# Tuning a nanobody against a mycobacterial toprim domain

The target is a toprim domain-containing protein from Mycobacteroides abscessus: MTVAGDRPRLYNTLSLWKPVETVAITEGELDAIAAESCGTRAVGVPGATSWQRYFREPFLGYQTVYILADGDEAGIQFANTVASDLPNARIVPMPKGSDVNDFVLREGREALKDRLK

The starting binder is a nanobody (VHH): QVQLQESGGGLVQAGGSLRLSCTTSGRTSDIYYMSWFRQAPGEEREFVGAIKWDDGSTDYADSVKGRFTISRDNAKNTFYLQMNSLKTEDTAVYYCAAQVRDRETGLLTLAYWGQGTQVTVSS

Structure prediction before any mutation:
Amino acid sequence: MTVAGDRPRLYNTLSLWKPVETVAITEGELDAIAAESCGTRAVGVPGATSWQRYFREPFLGYQTVYILADGDEAGIQFANTVASDLPNARIVPMPKGSDVNDFVLREGREALKDRLK
Amino acid sequence: QVQLQESGGGLVQAGGSLRLSCTTSGRTSDIYYMSWFRQAPGEEREFVGAIKWDDGSTDYADSVKGRFTISRDNAKNTFYLQMNSLKTEDTAVYYCAAQVRDRETGLLTLAYWGQGTQVTVSS
Repeated sequence: MTVAGDRPRLYNTLSLWKPVETVAITEGELDAIAAESCGTRAVGVPGATSWQRYFREPFLGYQTVYILADGDEAGIQFANTVASDLPNARIVPMPKGSDVNDFVLREGREALKDRLK
Repeated sequence: QVQLQESGGGLVQAGGSLRLSCTTSGRTSDIYYMSWFRQAPGEEREFVGAIKWDDGSTDYADSVKGRFTISRDNAKNTFYLQMNSLKTEDTAVYYCAAQVRDRETGLLTLAYWGQGTQVTVSS
């Protein structure tokens, strides 16, 4: 269940209440679910224009915040928008033309985990 | 490449102050953020604070706000963590890190880390 707050909202914000070494940010709910299926904590942003600077505060406690970027120009723009507010972020771009869900379906769950090292 | 070296760690009594330095070298024009992290024994590494390299704006973790201050000296390629009102829970290895813009991909990347400097706060 996603904890809802003010609009715009982050998907799966409950992942932020168990801070450990890393967490992932994805563009959209489906990619966050795909990342979670691989054992990676993930929070979804419901679109590039929905990111707000104040969303960064719960992420600043992690060692690394991985931004799993869709493999297109819009994904790169999303990733840089988020990373410009998160000094502890590391962008992990998906292959050209793929999103996180596509990558996991094609390459498997261990392949995603290996890219987050 | 960016190379980072921390200095200034040591032993200090609770309530005291200490100043850490991080000297940067290499392609420093690509730096977007310089950051401090810390790791206590048996704990995960945590964010302490950062300075945005172009405009000097700073951000701090809640646990250190009002006690720690980040500043920089562009002429010396050095940034600082001034730690005041130190508490025993501030004991940790402190690391500096750099988020850089990769020139090939255009992506902001947290790519470079120093080796760390030990800070020990005694009661």

The site on the target spans helix residues R53, R56, L60, I76, N80, A83, S84 and D85, strand residues A89, I91 and P93, and loop residues G61, Q63, L86, P87 and N88. Numbering is sequential along each chain and follows no antibody scheme.

Every structure and binding effect described here is predicted by computation, not measured. Each variant is made from the current lead, the best nanobody so far, beginning with the starting design.

## 1. Y32A/L107A

Problem: Binder Y32 in CDR1 rests against target S84, and L107 in CDR3 against target I76, I91 and P93. What happens when both become alanine?

Solution: The pair is predicted to be strongly deleterious, and no reliable binding mode emerges. Lost packing is the likely cause, though the two mutations cannot be separated.

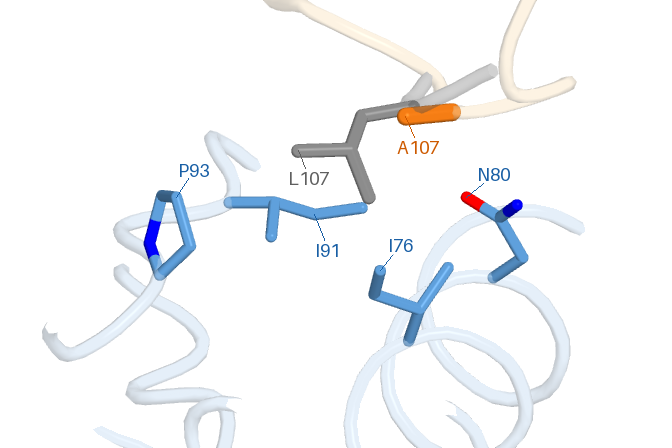
L107A near target I76, N80, I91 and P93, overlaid on the lead's pose, with the old side chain gray, the new one orange and target residues blue. Only one of the repeated predictions is pictured each time, with dashes for its possible hydrogen bonds; the text goes by what most predictions agree on, which may be fewer bonds.

## 2. A50G/L107W

Problem: Binder A50 in CDR2 touches target P87. How does removing its methyl group fare, alongside enlarging binder L107 against target I76, I91 and P93?

Solution: This is a far poorer predicted binder, with no dependable placement. Tryptophan may be too bulky for the hydrophobic patch, or glycine may cost packing and rigidity.

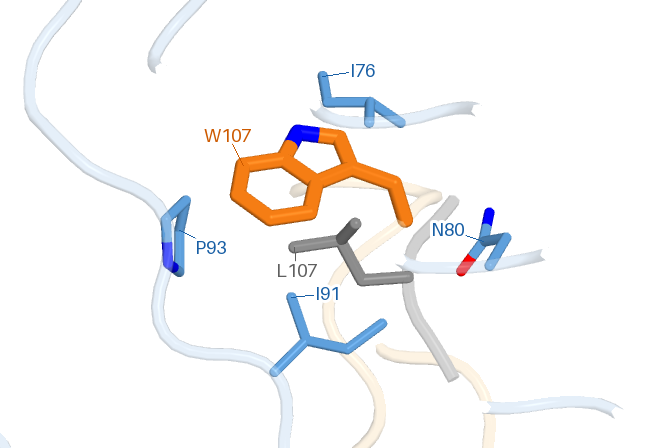
L107W overlaid on the lead's pose, with target I76, N80, I91 and P93.

## 3. D59M/L110K

Problem: Binder D59 in CDR2 forms a salt bridge with target R56, while L110 in CDR3 grazes target P87, A89 and R90. What do methionine and lysine do here?

Solution: The modelled interaction gets much weaker, and its geometry becomes uncertain. Plausibly, losing the salt bridge hurts, as might a positive charge near target R90.

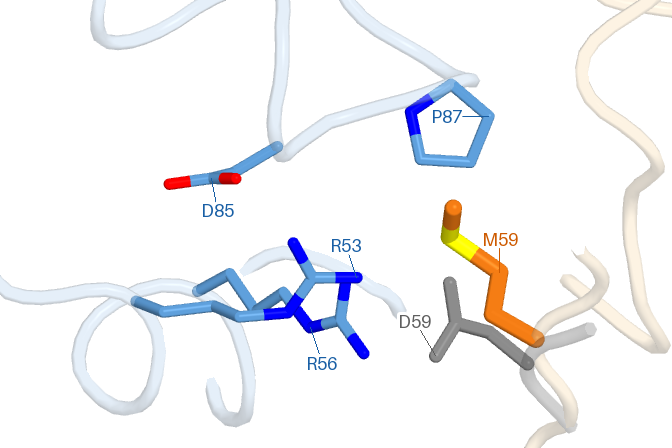
D59M with target R53, R56, D85 and P87.

## 4. Y32R

Problem: Binder Y32 lies against target S84. What follows when arginine replaces it?

Solution: The mutation is computed to be highly unfavorable, leaving no trustworthy pose. The aromatic ring probably supplies packing or loop support that a flexible, charged side chain cannot.

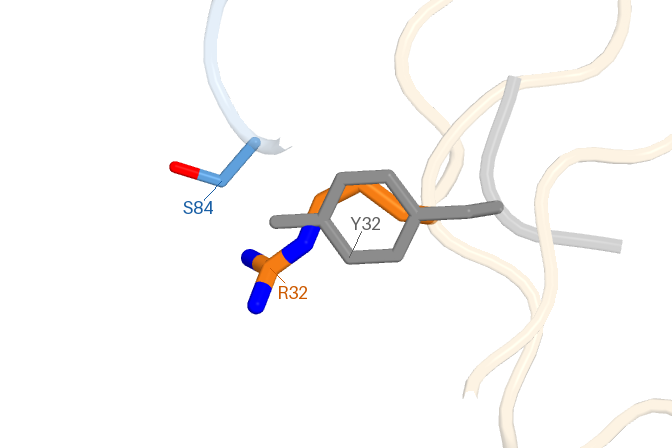
Y32R with target S84.

## 5. M34I/Q99K

Problem: Binder M34 in CDR1 has no consistent target contact, and Q99 in CDR3 only brushes target A83 and L86. How do isoleucine and lysine compare?

Solution: The variant outperforms in silico and becomes the current lead. K99 hydrogen-bonds to the backbone of target A83, L86 and A89 and leans on P87. Its ammonium group likely suits the carbonyls exposed where the helix ends, although M34I may also contribute.

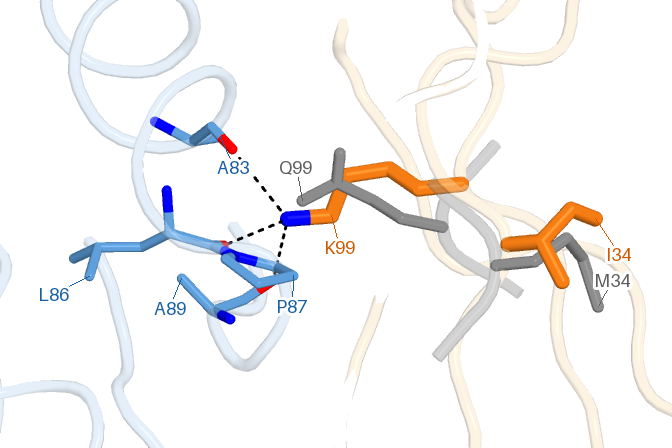
Q99K and M34I with target A83, L86, P87 and A89.

## 6. W53R/L110Y

Problem: Binder W53 in CDR2 makes no lasting target contact, and L110 skims target P87, A89 and R90. What comes of arginine and tyrosine?

Solution: The pair is predicted to be beneficial and joins M34I/Q99K in the current lead. Y110 packs against target P87 and hydrogen-bonds to its backbone, while binder K99 loses its own packing there. The new arginine makes no steady contact, so tyrosine is the likelier contributor, though it is not tested alone.

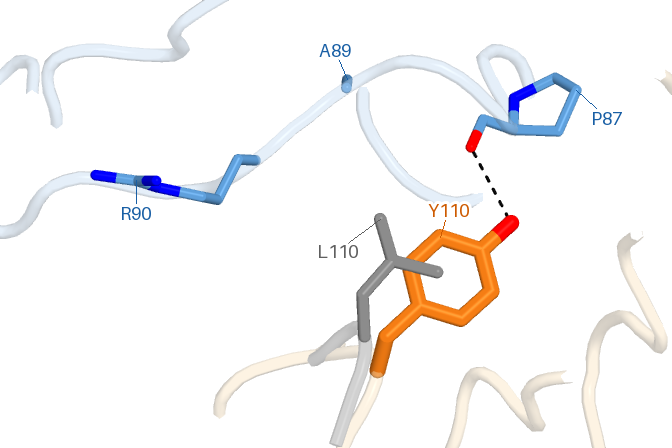
L110Y with target P87, A89 and R90.

## 7. K99I/T105M

Problem: In CDR3, K99 bonds to the backbone of target A83, L86 and A89, and T105 just reaches target I76. What if both become hydrophobic?

Solution: The variant underperforms badly in silico and cannot be placed reliably. Isoleucine cannot make lysine's side-chain hydrogen bonds, a likely explanation, while the share of T105M is unknown.

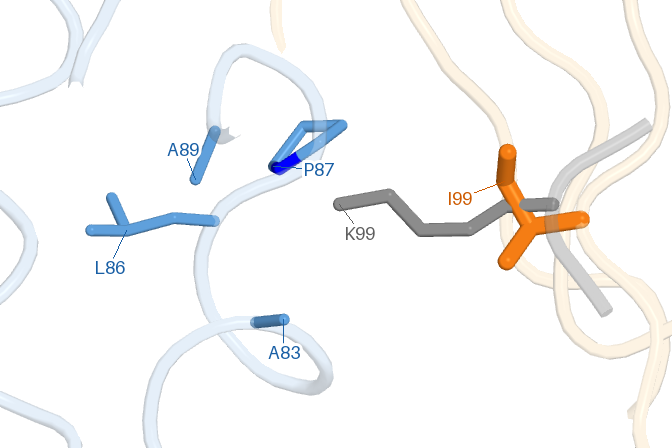
K99I overlaid on the lead's pose, with target A83, L86, P87 and A89.

## 8. S57D/R101Q

Problem: Binder S57 in CDR2 lightly touches target R53, and R101 in CDR3 rests on target N80. What is the effect of aspartate and glutamine?

Solution: The pair is predicted to be roughly neutral and is not kept. D57 gains a salt bridge with target R53, while Q101 only grazes target N80. Gain and loss may cancel, or both may matter little.

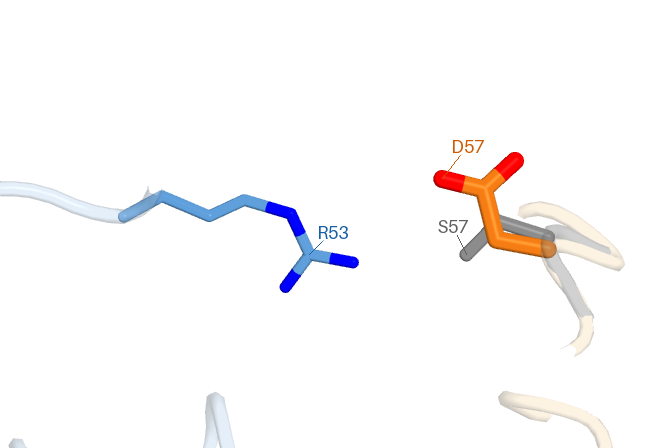
S57D with target R53.

## 9. T109S

Problem: Binder T109 in CDR3 has no regular contact with the target. What does trimming it to serine do?

Solution: The modelled interaction stays about the same, and the current lead keeps threonine. Serine makes no steady contact either, suggesting that the methyl group is dispensable.

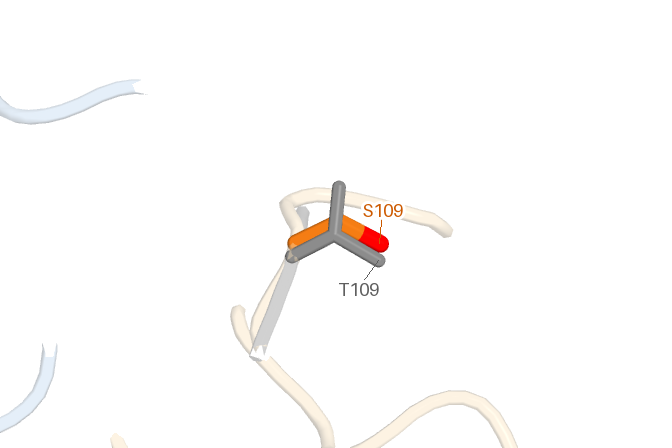
T109S, with no target residue close enough to be drawn.

## 10. K52E/K99F

Problem: Binder K52 in CDR2 sits near the similarly charged target R53, and K99 bonds to the backbone of target A83, L86 and A89. How do glutamate and phenylalanine fare?

Solution: The combination is computed to be very unfavorable, with no well-defined complex. Losing the K99 hydrogen bonds may outweigh any relief from repulsion, but the charge reversal cannot be judged separately.

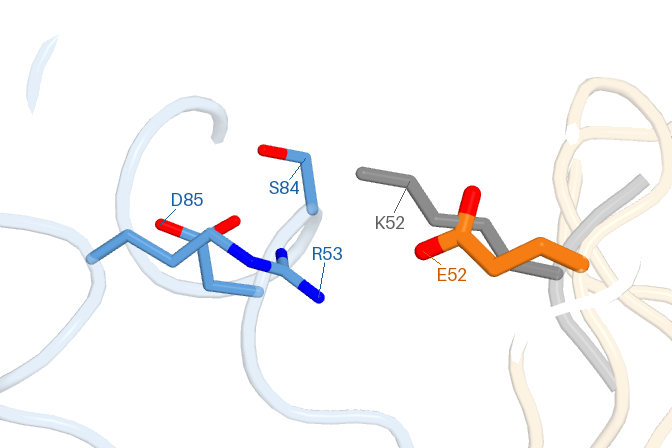
K52E overlaid on the lead's pose, with target R53, S84 and D85.

## 11. D59S

Problem: Binder D59 pairs with target R56 and packs against target L60. What happens with serine?

Solution: D59S is a poorer predicted binder. Serine only brushes target R56, L60 and P87, and new packing between binder D62 and target G61 does not compensate. The salt bridge appears valuable, consistent with variant 3.

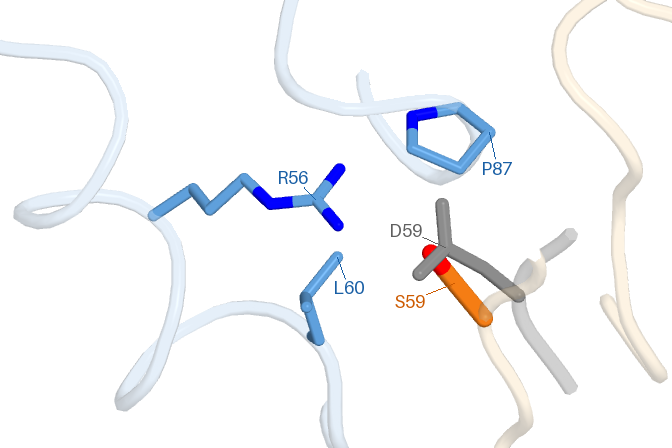
D59S with target R56, L60 and P87.

## 12. K99M/L108G

Problem: Binder K99 bonds to the target backbone, while L108 in CDR3 covers target A83 and S84 and hydrogen-bonds through its own backbone to target N80. What do methionine and glycine bring?

Solution: The modelled interaction gets far weaker, and the pose is unresolved. Methionine has lysine's reach without its hydrogen-bond donor, and glycine removes packing and may loosen the loop. Either could be responsible.

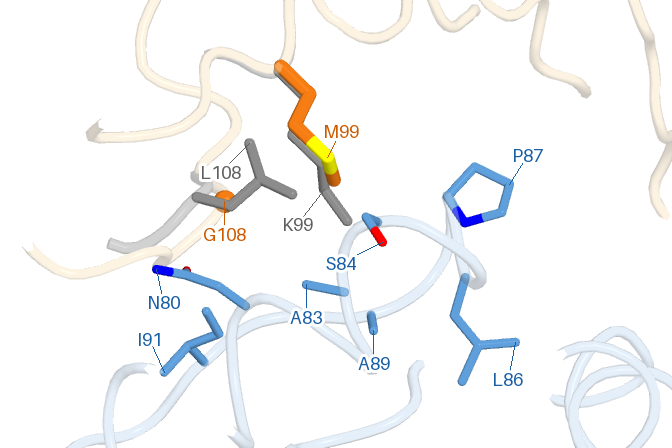
L108G and K99M overlaid on the lead's pose, with target residues including N80, A83, S84, L86 and A89.

## 13. Y33E/T105V

Problem: Binder Y33 in CDR1 lies against target S84 and P87 and hydrogen-bonds to the S84 backbone, while binder T105 grazes target I76. How do glutamate and valine compare?

Solution: The pair is predicted to be severely deleterious, without a credible binding mode. Y33E is the likelier cause, since glutamate lacks both the ring and the hydroxyl donor, but T105V is not ruled out.

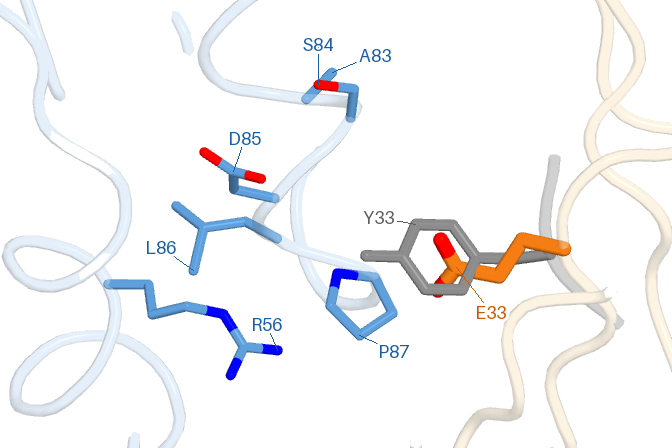
Y33E overlaid on the lead's pose, with target residues including R56, S84, D85 and P87.

## 14. L108P

Problem: Binder L108 contacts target A83 and S84, and its backbone bonds to target N80. What does proline do here?

Solution: This variant greatly underperforms in silico, and its placement is uncertain. Proline lacks an amide hydrogen and restricts the backbone, so it may break the bond to target N80 or distort CDR3.

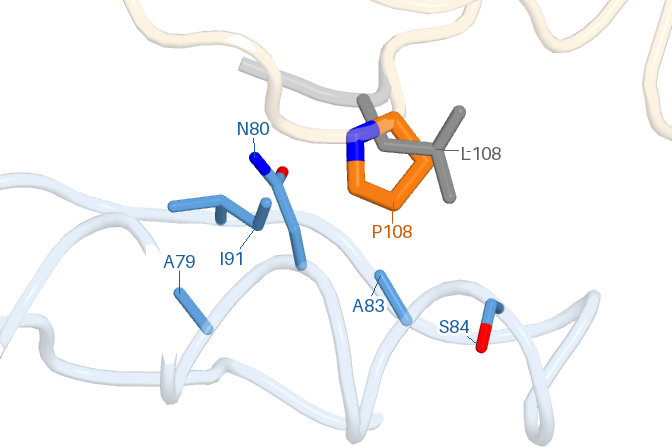
L108P overlaid on the lead's pose, with target A79, N80, A83, S84 and I91.

## 15. L108I

Problem: What if the same leucine, beside target N80, A83 and S84, becomes isoleucine?

Solution: L108I is a better predicted binder and becomes the current lead. I108 keeps the backbone bond and now packs against target N80 and A83. Elsewhere, binder Y33 gains a hydrogen bond to the backbone of target D85, and binder K52 packs against target R53. Branching closer to the backbone may steady the loop and improve the overall fit.

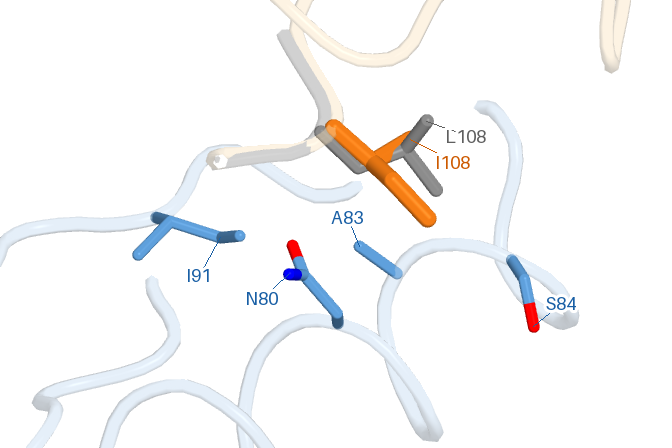
L108I with target N80, A83, S84 and I91.

## 16. K52L/Y110W

Problem: Binder K52 touches the like-charged target R53, and Y110 rests on target P87 and bonds to its backbone. What results from leucine and tryptophan?

Solution: The pair is computed to be strongly unfavorable and yields no reliable pose. Tryptophan is bulkier and lacks tyrosine's hydroxyl, which may spoil the fit at target P87. Binder K52 may also be more useful than its charge suggests.

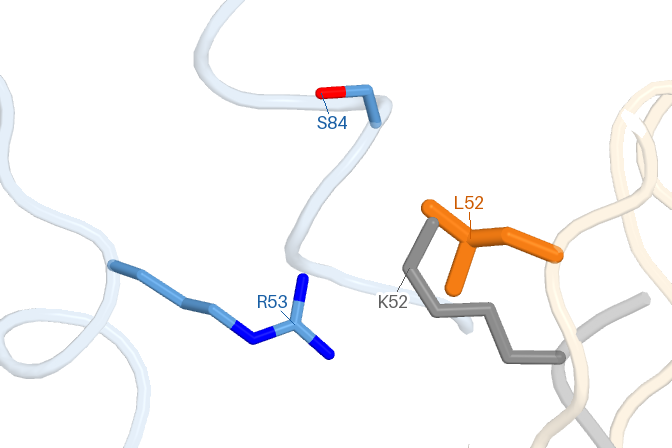
K52L with target R53 and S84.

## What this target wants from a binder

The best design carries M34I/W53R/Q99K/L108I/L110Y and is a far better predicted binder than the start: QVQLQESGGGLVQAGGSLRLSCTTSGRTSDIYYISWFRQAPGEEREFVGAIKRDDGSTDYADSVKGRFTISRDNAKNTFYLQMNSLKTEDTAVYYCAAKVRDRETGLITYAYWGQGTQVTVSS

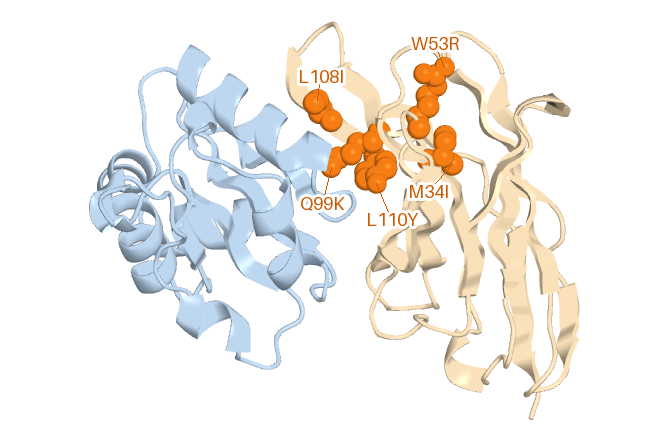
The whole final complex, with the target pale blue, the binder pale orange and side chains that differ from the start as orange spheres.

The predictions favor hydrogen-bond donors facing the target backbone from A83 to A89: lysine at binder position 99 and tyrosines at 33 and 110. Those tyrosines join binder A50 and framework F47 around target P87. Beside them, the predictions favor tyrosine at 32 against target S84 and aspartate at 59 opposite target R56.

In CDR3, the preferred side chains are medium-sized and aliphatic: leucine at 107 on target I76, I91 and P93, and isoleucine at 108 on target N80 and A83. The backbones of binder G106 and I108 also bond to target N80.

The clearest mutations to avoid are Y32R, D59S and L108P, each predicted to be deleterious alone. Hydrophobic residues at 99, glutamate at 33, alanine or tryptophan at 107, glycine at 108, lysine or tryptophan at 110, and replacements of K52 also look unfavorable in silico, though that evidence comes only from paired mutations.